Side-chain replacements in a minibinder against Cirhin

The site on Cirhin posed a problem of mixed chemistry. Its strands and loops presented methionines and aromatic rings close to arginines and glutamates, so a binder had to cover nonpolar surface while accommodating charge. A 63-residue minibinder met this surface mainly with its own strands. All structures here were computed, and every gain, loss or unchanged result was an estimate rather than a measurement.

Target sequence: MAEFKVHRVRFFDYMPTAIRAMAFNHRTERLAVARADGALEIFNFADNYFQEKVIPGQDGRAAEALCWLGQRLFSAGLNGEITEYDLENLRPRYTVEAYGGPIWSISSNSQGTLLAVGCEDGTVKIFEILEERIQFQRNLDRQKGKIQIDHGVFLLFNW

Starting binder: SDIPEIESATVRPASGGQVIIELRFKNGDVASLLYDEPSNKLFVVLETKDGRRFLYMIELPRS

Computed backbone of the complex, before any changes:
């Protein structure tokens, strides 16, 4: 028996900008959506199905990729920066430069200790995830067999 | 006139093994879809050319 359940979420804004990235946290049941104007929208699917938070955008800081890690949310964008957000105060917590040009992708390892970003210069930058910040660890060459970079997008598997 | 014709479709990976699909329709509407395999849920953001937007979460049948 195949059955579809469709749930509609109420929106608060009338004139949204284009979506650049999305990420769903299946543990907290939150969907993060990054807009072209740099805004982040967070939707609650655990309860009442509503737009729970909006972090206002900043010029030149539109995210191209998003990554959840537990309660933490990271973004990376074409300005070459990685941002972690303070979801209680609805603002960026900090921003770190990756020094590889535009960033097209972001992902964490399964242990939640490392963050990888795929850069336009063809490298993957690895950062150590610490309690209050991230810290650059190393570069990986785009020719590594377990990391594929295509137009700045990469797939991480089994890490 | 019923269902608009698709002009383009793109697929890209997202973090955590999720997949993002963007459908652009010839009438100017855009649908952005995200599939989350662990929860087997499909999220659809439909944005019409006149600026309205709709968000759906679809629980897919188990296969």
């Amino acid at each position: 028996m195949a059955e579809f359940k469709v749930h509609r979420v109420r929106f608060f804004d009338y004139m949204p900008t284009a979506i650049r990235a999305m990420a769903f946290n299946h543990r907290t049941e939150r969907l993060a959506v990054a807009r072209a104007d740099g805004a982040l929208e967070i939707f609650n699917f655990a309860d009442n199905y509503f737009q729970e938070k909006v972090i206002p955008g900043q010029d030149g800081r539109a995210a191209e990729a998003l990554c959840w890690l537990g309660q933490r949310l990271f973004s990376a964008g074409l300005n070459g920066e990685i941002t972690e957000y303070d979801l209680e105060n609805l603002r960026p917590r900090y921003t770190v430069e990756a020094y590889g040009g535009p960033i097209w992708s972001i992902s964490s390892n399964s242990q939640g200790t490392l963050l990888a970003v795929g850069c336009e210069d063809g490298t993957v930058k690895i950062f150590e995830i610490l309690e209050e910040r991230i810290q650059f660890q190393r570069n990986l060459d785009r020719q590594k067999g377990k990391i594929q970079i295509d137009h700045g997008v990469f797939l991480l598997f089994n890490w | 006139s019923d269902i608009p014709e698709i002009e383009s479709a793109t697929v890209r990976p997202a973090s955590g093994g999720q997949v993002i699909i963007e459908l652009r329709f010839k009438n100017g509407d855009v649908a952005s879809l995200l599939y989350d395999e662990p929860s087997n849920k499909l999220f659809v953001v439909l944005e019409t050319k006149d600026g309205r937007r709709f968000l759906y979460m679809i629980e897919l049948p188990r296969s």

Each design was compared with the incumbent, the best design up to that point and initially the starting binder. All replacements were made in the binder.

1. Ala14 to Leu brought a large predicted loss. In the first strand, alanine had only grazed target Met22, and leucine did no more. The neighbouring binder Ser15, however, lost its hydrogen bond to the backbone of target Leu66 and its packing against Cys67. The extra bulk may have disturbed this stretch without adding useful contact.

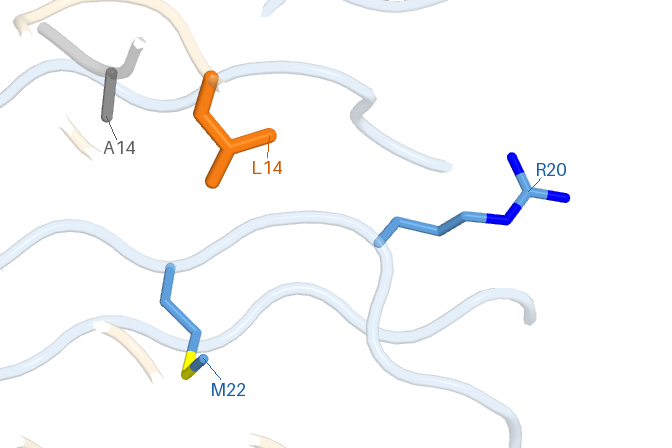
Ala14 to Leu near target Arg20 and Met22, with the old side chain in gray, the new one in orange and target residues in blue. Only one of the repeated predictions is pictured each time, with dashes for its possible hydrogen bonds; the text goes by what most predictions agree on, which may be fewer bonds.

2. With Gln18 to Trp and Leu34 to Ile, the design was predicted to bind worse. Gln18, in the second strand, had packed against target Phe24 and hydrogen-bonded to its backbone, whereas tryptophan found no lasting partner. In the third strand, isoleucine kept leucine's contact with target Met22 but not with Ala23. Either replacement could have been responsible.

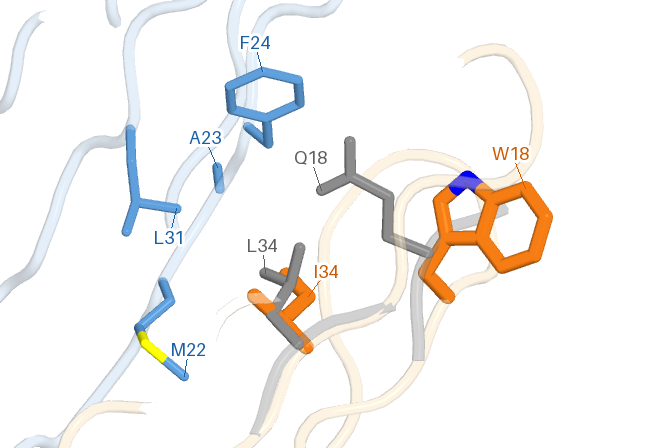
Leu34 to Ile and Gln18 to Trp, with target Met22, Ala23, Phe24 and Leu31.

3. Ser32 to Ile together with Met57 to His produced a large predicted loss. Ser32 had rested against target Met22, and Met57, in the fifth strand, against target Phe45 and Tyr49. The new complex could not be modelled reliably. Crowding by isoleucine and the greater polarity of histidine were both plausible causes.

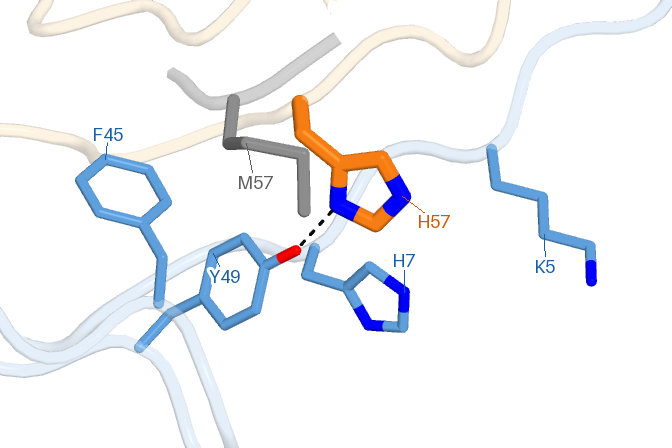
Met57 to His, with target Lys5, His7, Phe45 and Tyr49.

4. Ser39 to Asn and Val45 to Ile gave a predicted gain, and the pair was carried forward. Loop position 39 stayed at the fringe, brushing target His26. In the fourth strand, valine had contacted target Ile19, while the larger isoleucine packed against target Leu31 and Phe43. Better nonpolar filling was a likely explanation, although neither replacement was tested alone.

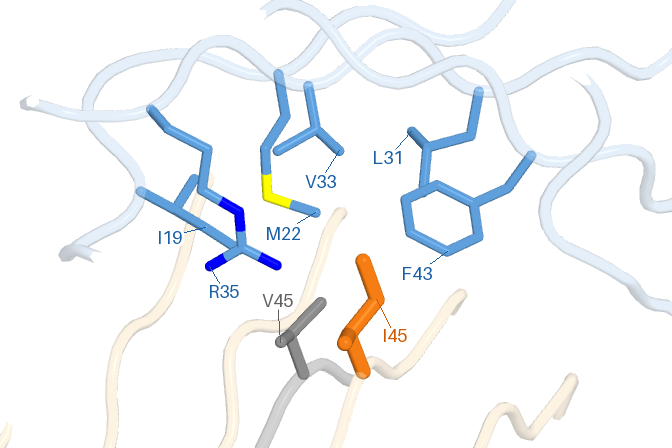
Val45 to Ile, with target Ile19, Met22, Leu31, Val33, Arg35 and Phe43.

5. Arg52 to Glu led to a predicted loss. This fifth-strand arginine had no persistent partner, and glutamate formed a salt bridge with target Arg10, while binder Ser32 lost contact with target Met22. The contacts did not clearly explain the result, but a new charge pair was evidently no guarantee of improvement.

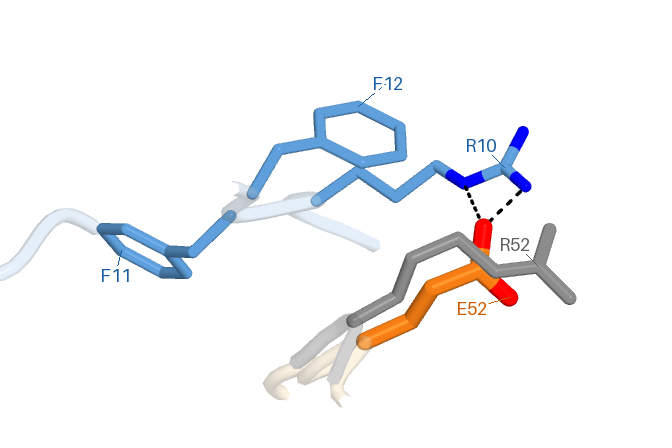
Arg52 to Glu, with target Arg10, Phe11 and Phe12.

6. After Leu34 to Pro, the design was predicted to bind much worse. Leucine had covered target Met22, Ala23 and Phe24, of which proline retained only Met22. The binder shifted, gaining some packing elsewhere but losing the hydrogen bond from its Ser15 to target Leu66. Proline lacks a backbone amide hydrogen and probably distorted the strand as well as covering less surface.

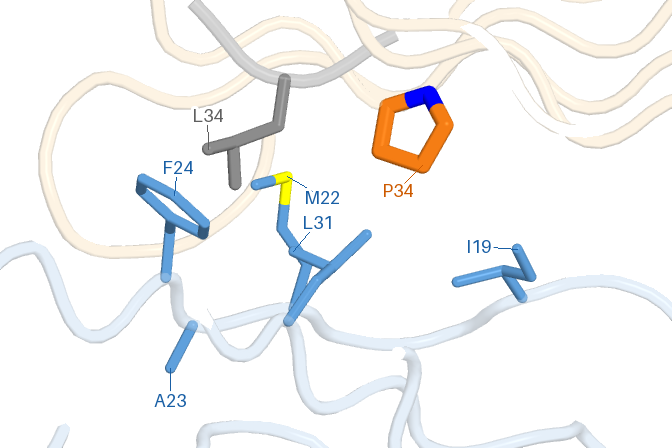
Leu34 to Pro, with target Ile19, Met22, Ala23, Phe24 and Leu31.

7. Combining Leu34 to Arg with Phe54 to Leu caused a large predicted loss. No dependable binding arrangement emerged. Arginine introduced a charge where leucine had met the nonpolar target residues Met22, Ala23 and Phe24, and the second replacement removed a ring that had lain against target Arg8. The cost of burying a charge was a reasonable suspect, but the effects could not be separated.

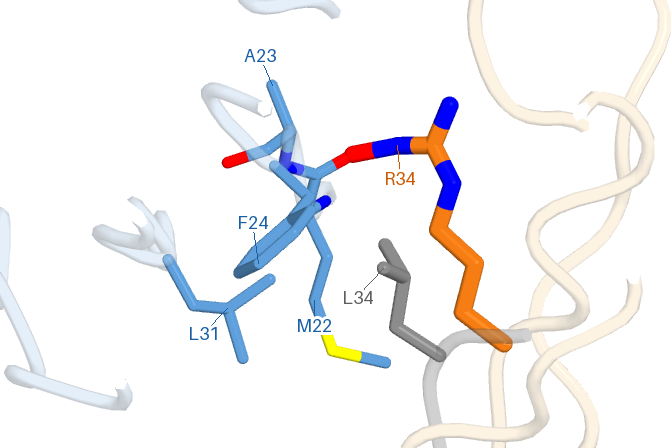
Leu34 to Arg, with target Met22, Ala23, Phe24 and Leu31.

8. Ser32 to Asp and Asp36 to Glu, both in the third strand, resulted in a predicted loss. Asp32 touched target Ile19 as well as Met22, placing a carboxylate against nonpolar side chains. The longer Glu36 still met target Phe24 but gave up aspartate's packing and hydrogen bond with target His26. Either mismatch may have contributed.

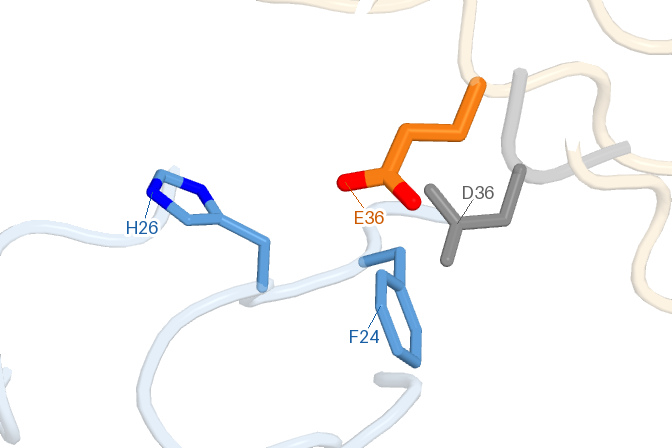
Asp36 to Glu, with target Phe24 and His26.

9. Pro61 to Glu was predicted to weaken binding. In the loop near the binder's end, proline had packed against target Ala2, whereas glutamate merely skimmed target Met1. The loss of a small nonpolar contact, or of proline's rigidity, may have accounted for the difference.

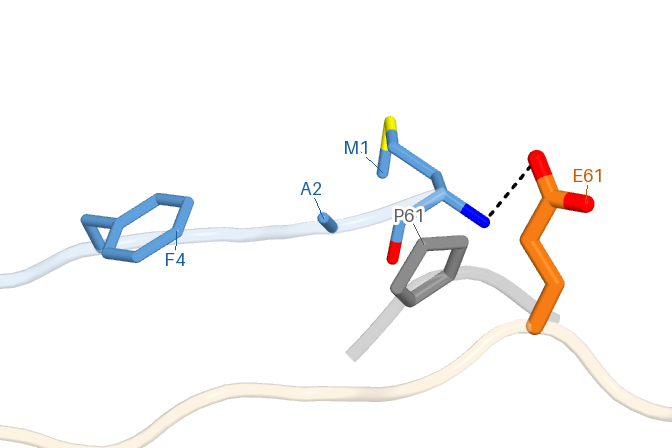
Pro61 to Glu, with target Met1, Ala2 and Phe4.

10. Leu33 to Met yielded a predicted gain and entered the incumbent. Both side chains at this third-strand position made only glancing contact with target Met22, and binder Ser32 ceased to pack against that residue. The contacts did not explain the gain, which may have arisen from packing within the binder.

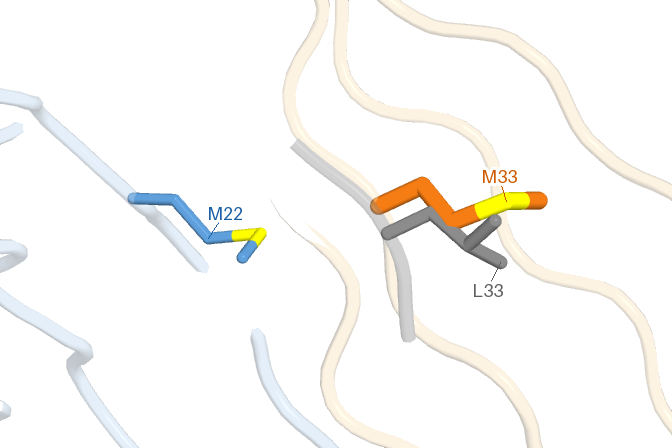
Leu33 to Met beside target Met22.

11. For Ile45 to Asp, the outcome was a large predicted loss. Isoleucine had nestled against target Leu31 and Phe43, and with aspartate the binder could no longer be placed with confidence. Such neighbours offer a carboxylate no compensation for shedding water, which suggested that this position needed a hydrophobic side chain.

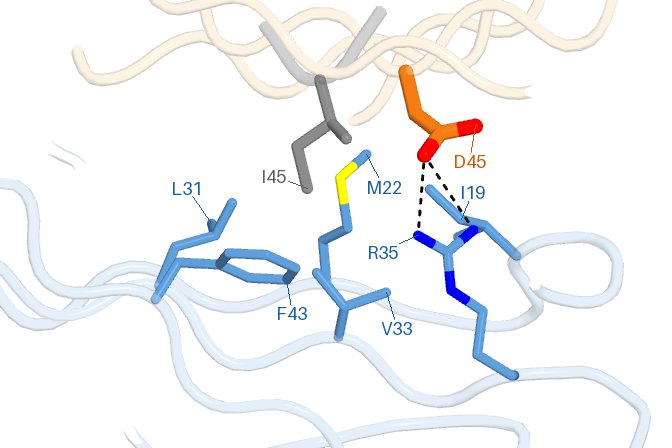
Ile45 to Asp, with target Ile19, Met22, Leu31, Val33, Arg35 and Phe43.

12. The design carrying Leu55 to Phe and Pro61 to Trp was predicted to bind far worse. Leu55, in the fifth strand, had fitted among target Phe43, Phe45, Tyr49 and Phe50. Phenylalanine kept only Phe43 of these, while touching target Val9 and making a backbone hydrogen bond with His7. Binder Ile45 also lost its packing against target Leu31 and Phe43, and Trp61 settled against target Met1. The ring may have fitted the aromatic cluster poorly, though tryptophan could have shared the blame.

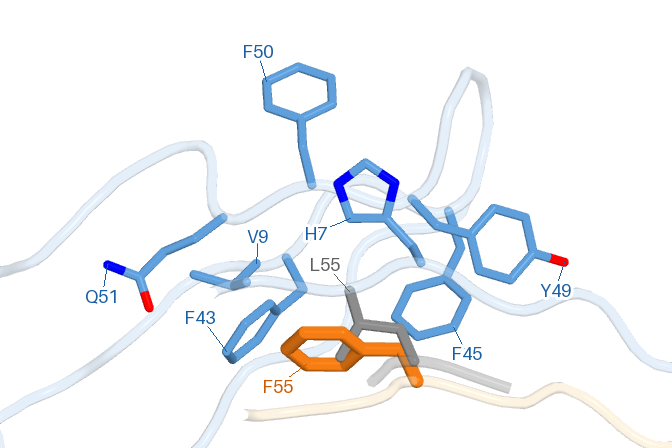
Leu55 to Phe, with target His7, Val9, Phe43, Phe45, Tyr49, Phe50 and Gln51.

13. Glu47 to Tyr left predicted binding essentially unchanged, and the incumbent was retained. This fourth-strand glutamate had packed against target Pro16 and formed a salt bridge with Arg35. Tyrosine packed against both and hydrogen-bonded to target Arg35 and Glu41, while binder Glu22 took up a salt bridge with Arg35. Binder Leu34 meanwhile lost contact with target Ala23, Phe24 and Leu31, so the changes may have cancelled.

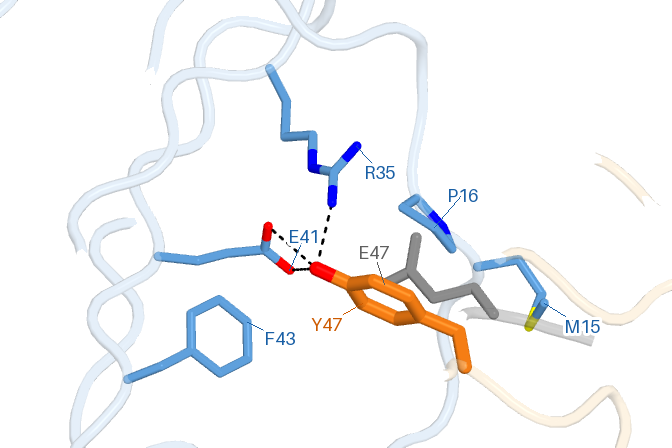
Glu47 to Tyr, with target Met15, Pro16, Arg35, Glu41 and Phe43.

14. With Gln18 to Asn and Phe54 to Tyr, the design was predicted to bind better, and it became the incumbent. Gln18 had by then been only loosely associated with the target, and asparagine made no sustained contact. In the fifth strand, phenylalanine had just reached target Val6, whereas tyrosine packed against Val6 and Arg8. Binder Val30 also gained contact with target Met15. The contacts pointed towards tyrosine, without excluding a contribution from asparagine.

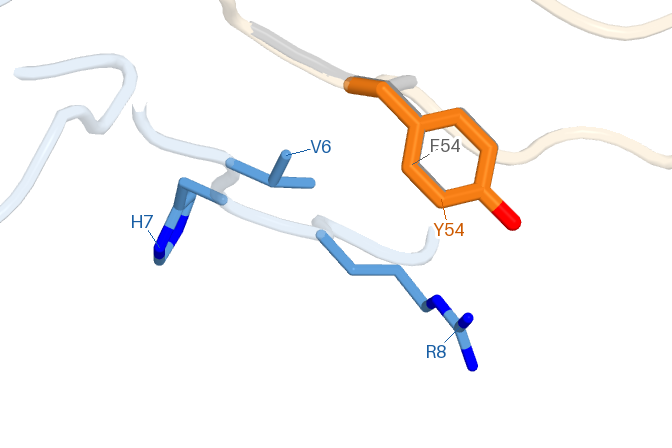
Phe54 to Tyr, with target Val6, His7 and Arg8.

15. A replacement of Tyr54 to Asn incurred a predicted loss. The short amide kept none of the ring's packing against target Val6 and Arg8. Binder Arg53 gained a hydrogen bond to target Gln51 but left target Phe43, and binder Val30 parted from target Met15. A broad aromatic face, rather than polarity alone, appeared to suit position 54.

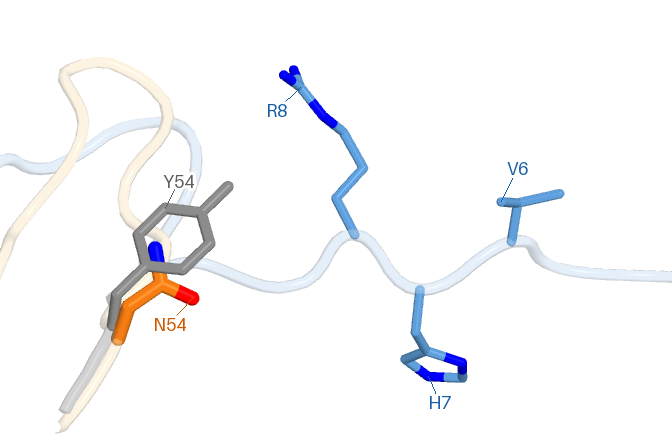
Tyr54 to Asn, with target Val6, His7 and Arg8.

16. Met33 to Leu, which restored the original residue, gave a predicted loss. Contact with target Met22 remained marginal, but binder Arg12 lost its packing against target Arg20, and binder Tyr54 against target Val6. This agreed with design 10 and again suggested an indirect effect of methionine.

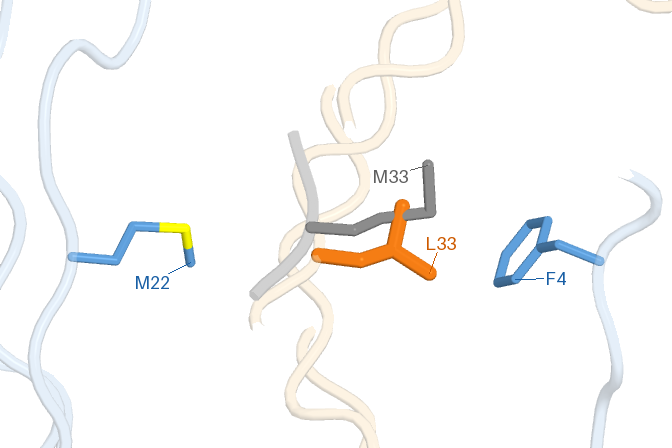
Met33 to Leu, with target Phe4 and Met22.

Design 14 was the best overall. It differed from the starting binder by Asn18, Met33, Asn39, Ile45 and Tyr54, and was predicted to bind far better, with a confidently modelled interface.

Final binder: SDIPEIESATVRPASGGNVIIELRFKNGDVASMLYDEPNNKLFVILETKDGRRYLYMIELPRS

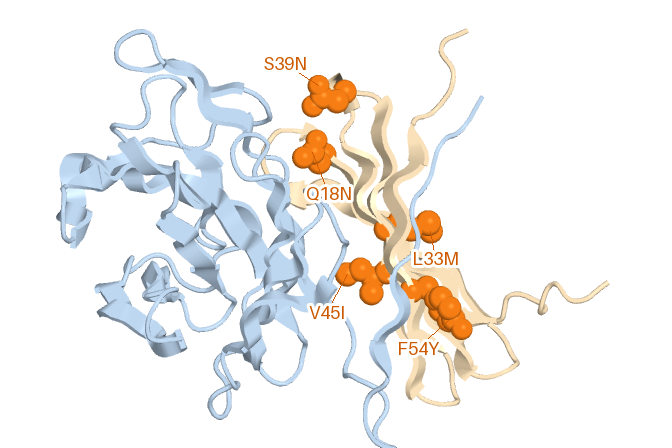
The whole final complex, with the target in pale blue, the binder in pale orange and side chains that differ from the start as orange spheres.

The predictions favored a hydrophobic centre built from aliphatic side chains of the right shape: binder Leu34 over target Met22, Ala23 and Phe24, Ile45 against target Leu31 and Phe43, and Leu55 in the target's aromatic cluster. Beside it, binder residues 51, 53 and 55 made backbone hydrogen bonds with target Phe11, Val9 and His7, and position 54 was best served by an aromatic ring across target Val6 and Arg8. Polar contacts lined the margins, from binder Ser15 to the backbone of target Leu66, from binder Asp36 and Asn39 to target His26, and from binder Glu47 to target Arg35, where tyrosine did about as well. Methionine was preferred to leucine at binder position 33 despite little direct contact.

The predictions argued most clearly against leucine at binder position 14, proline at 34 and aspartate at 45, and also against asparagine at 54 and glutamate at 52 or 61. Arginine at 34, phenylalanine at 55 and departures from Ser32 or Met57 were suspect, but were tested only alongside other replacements.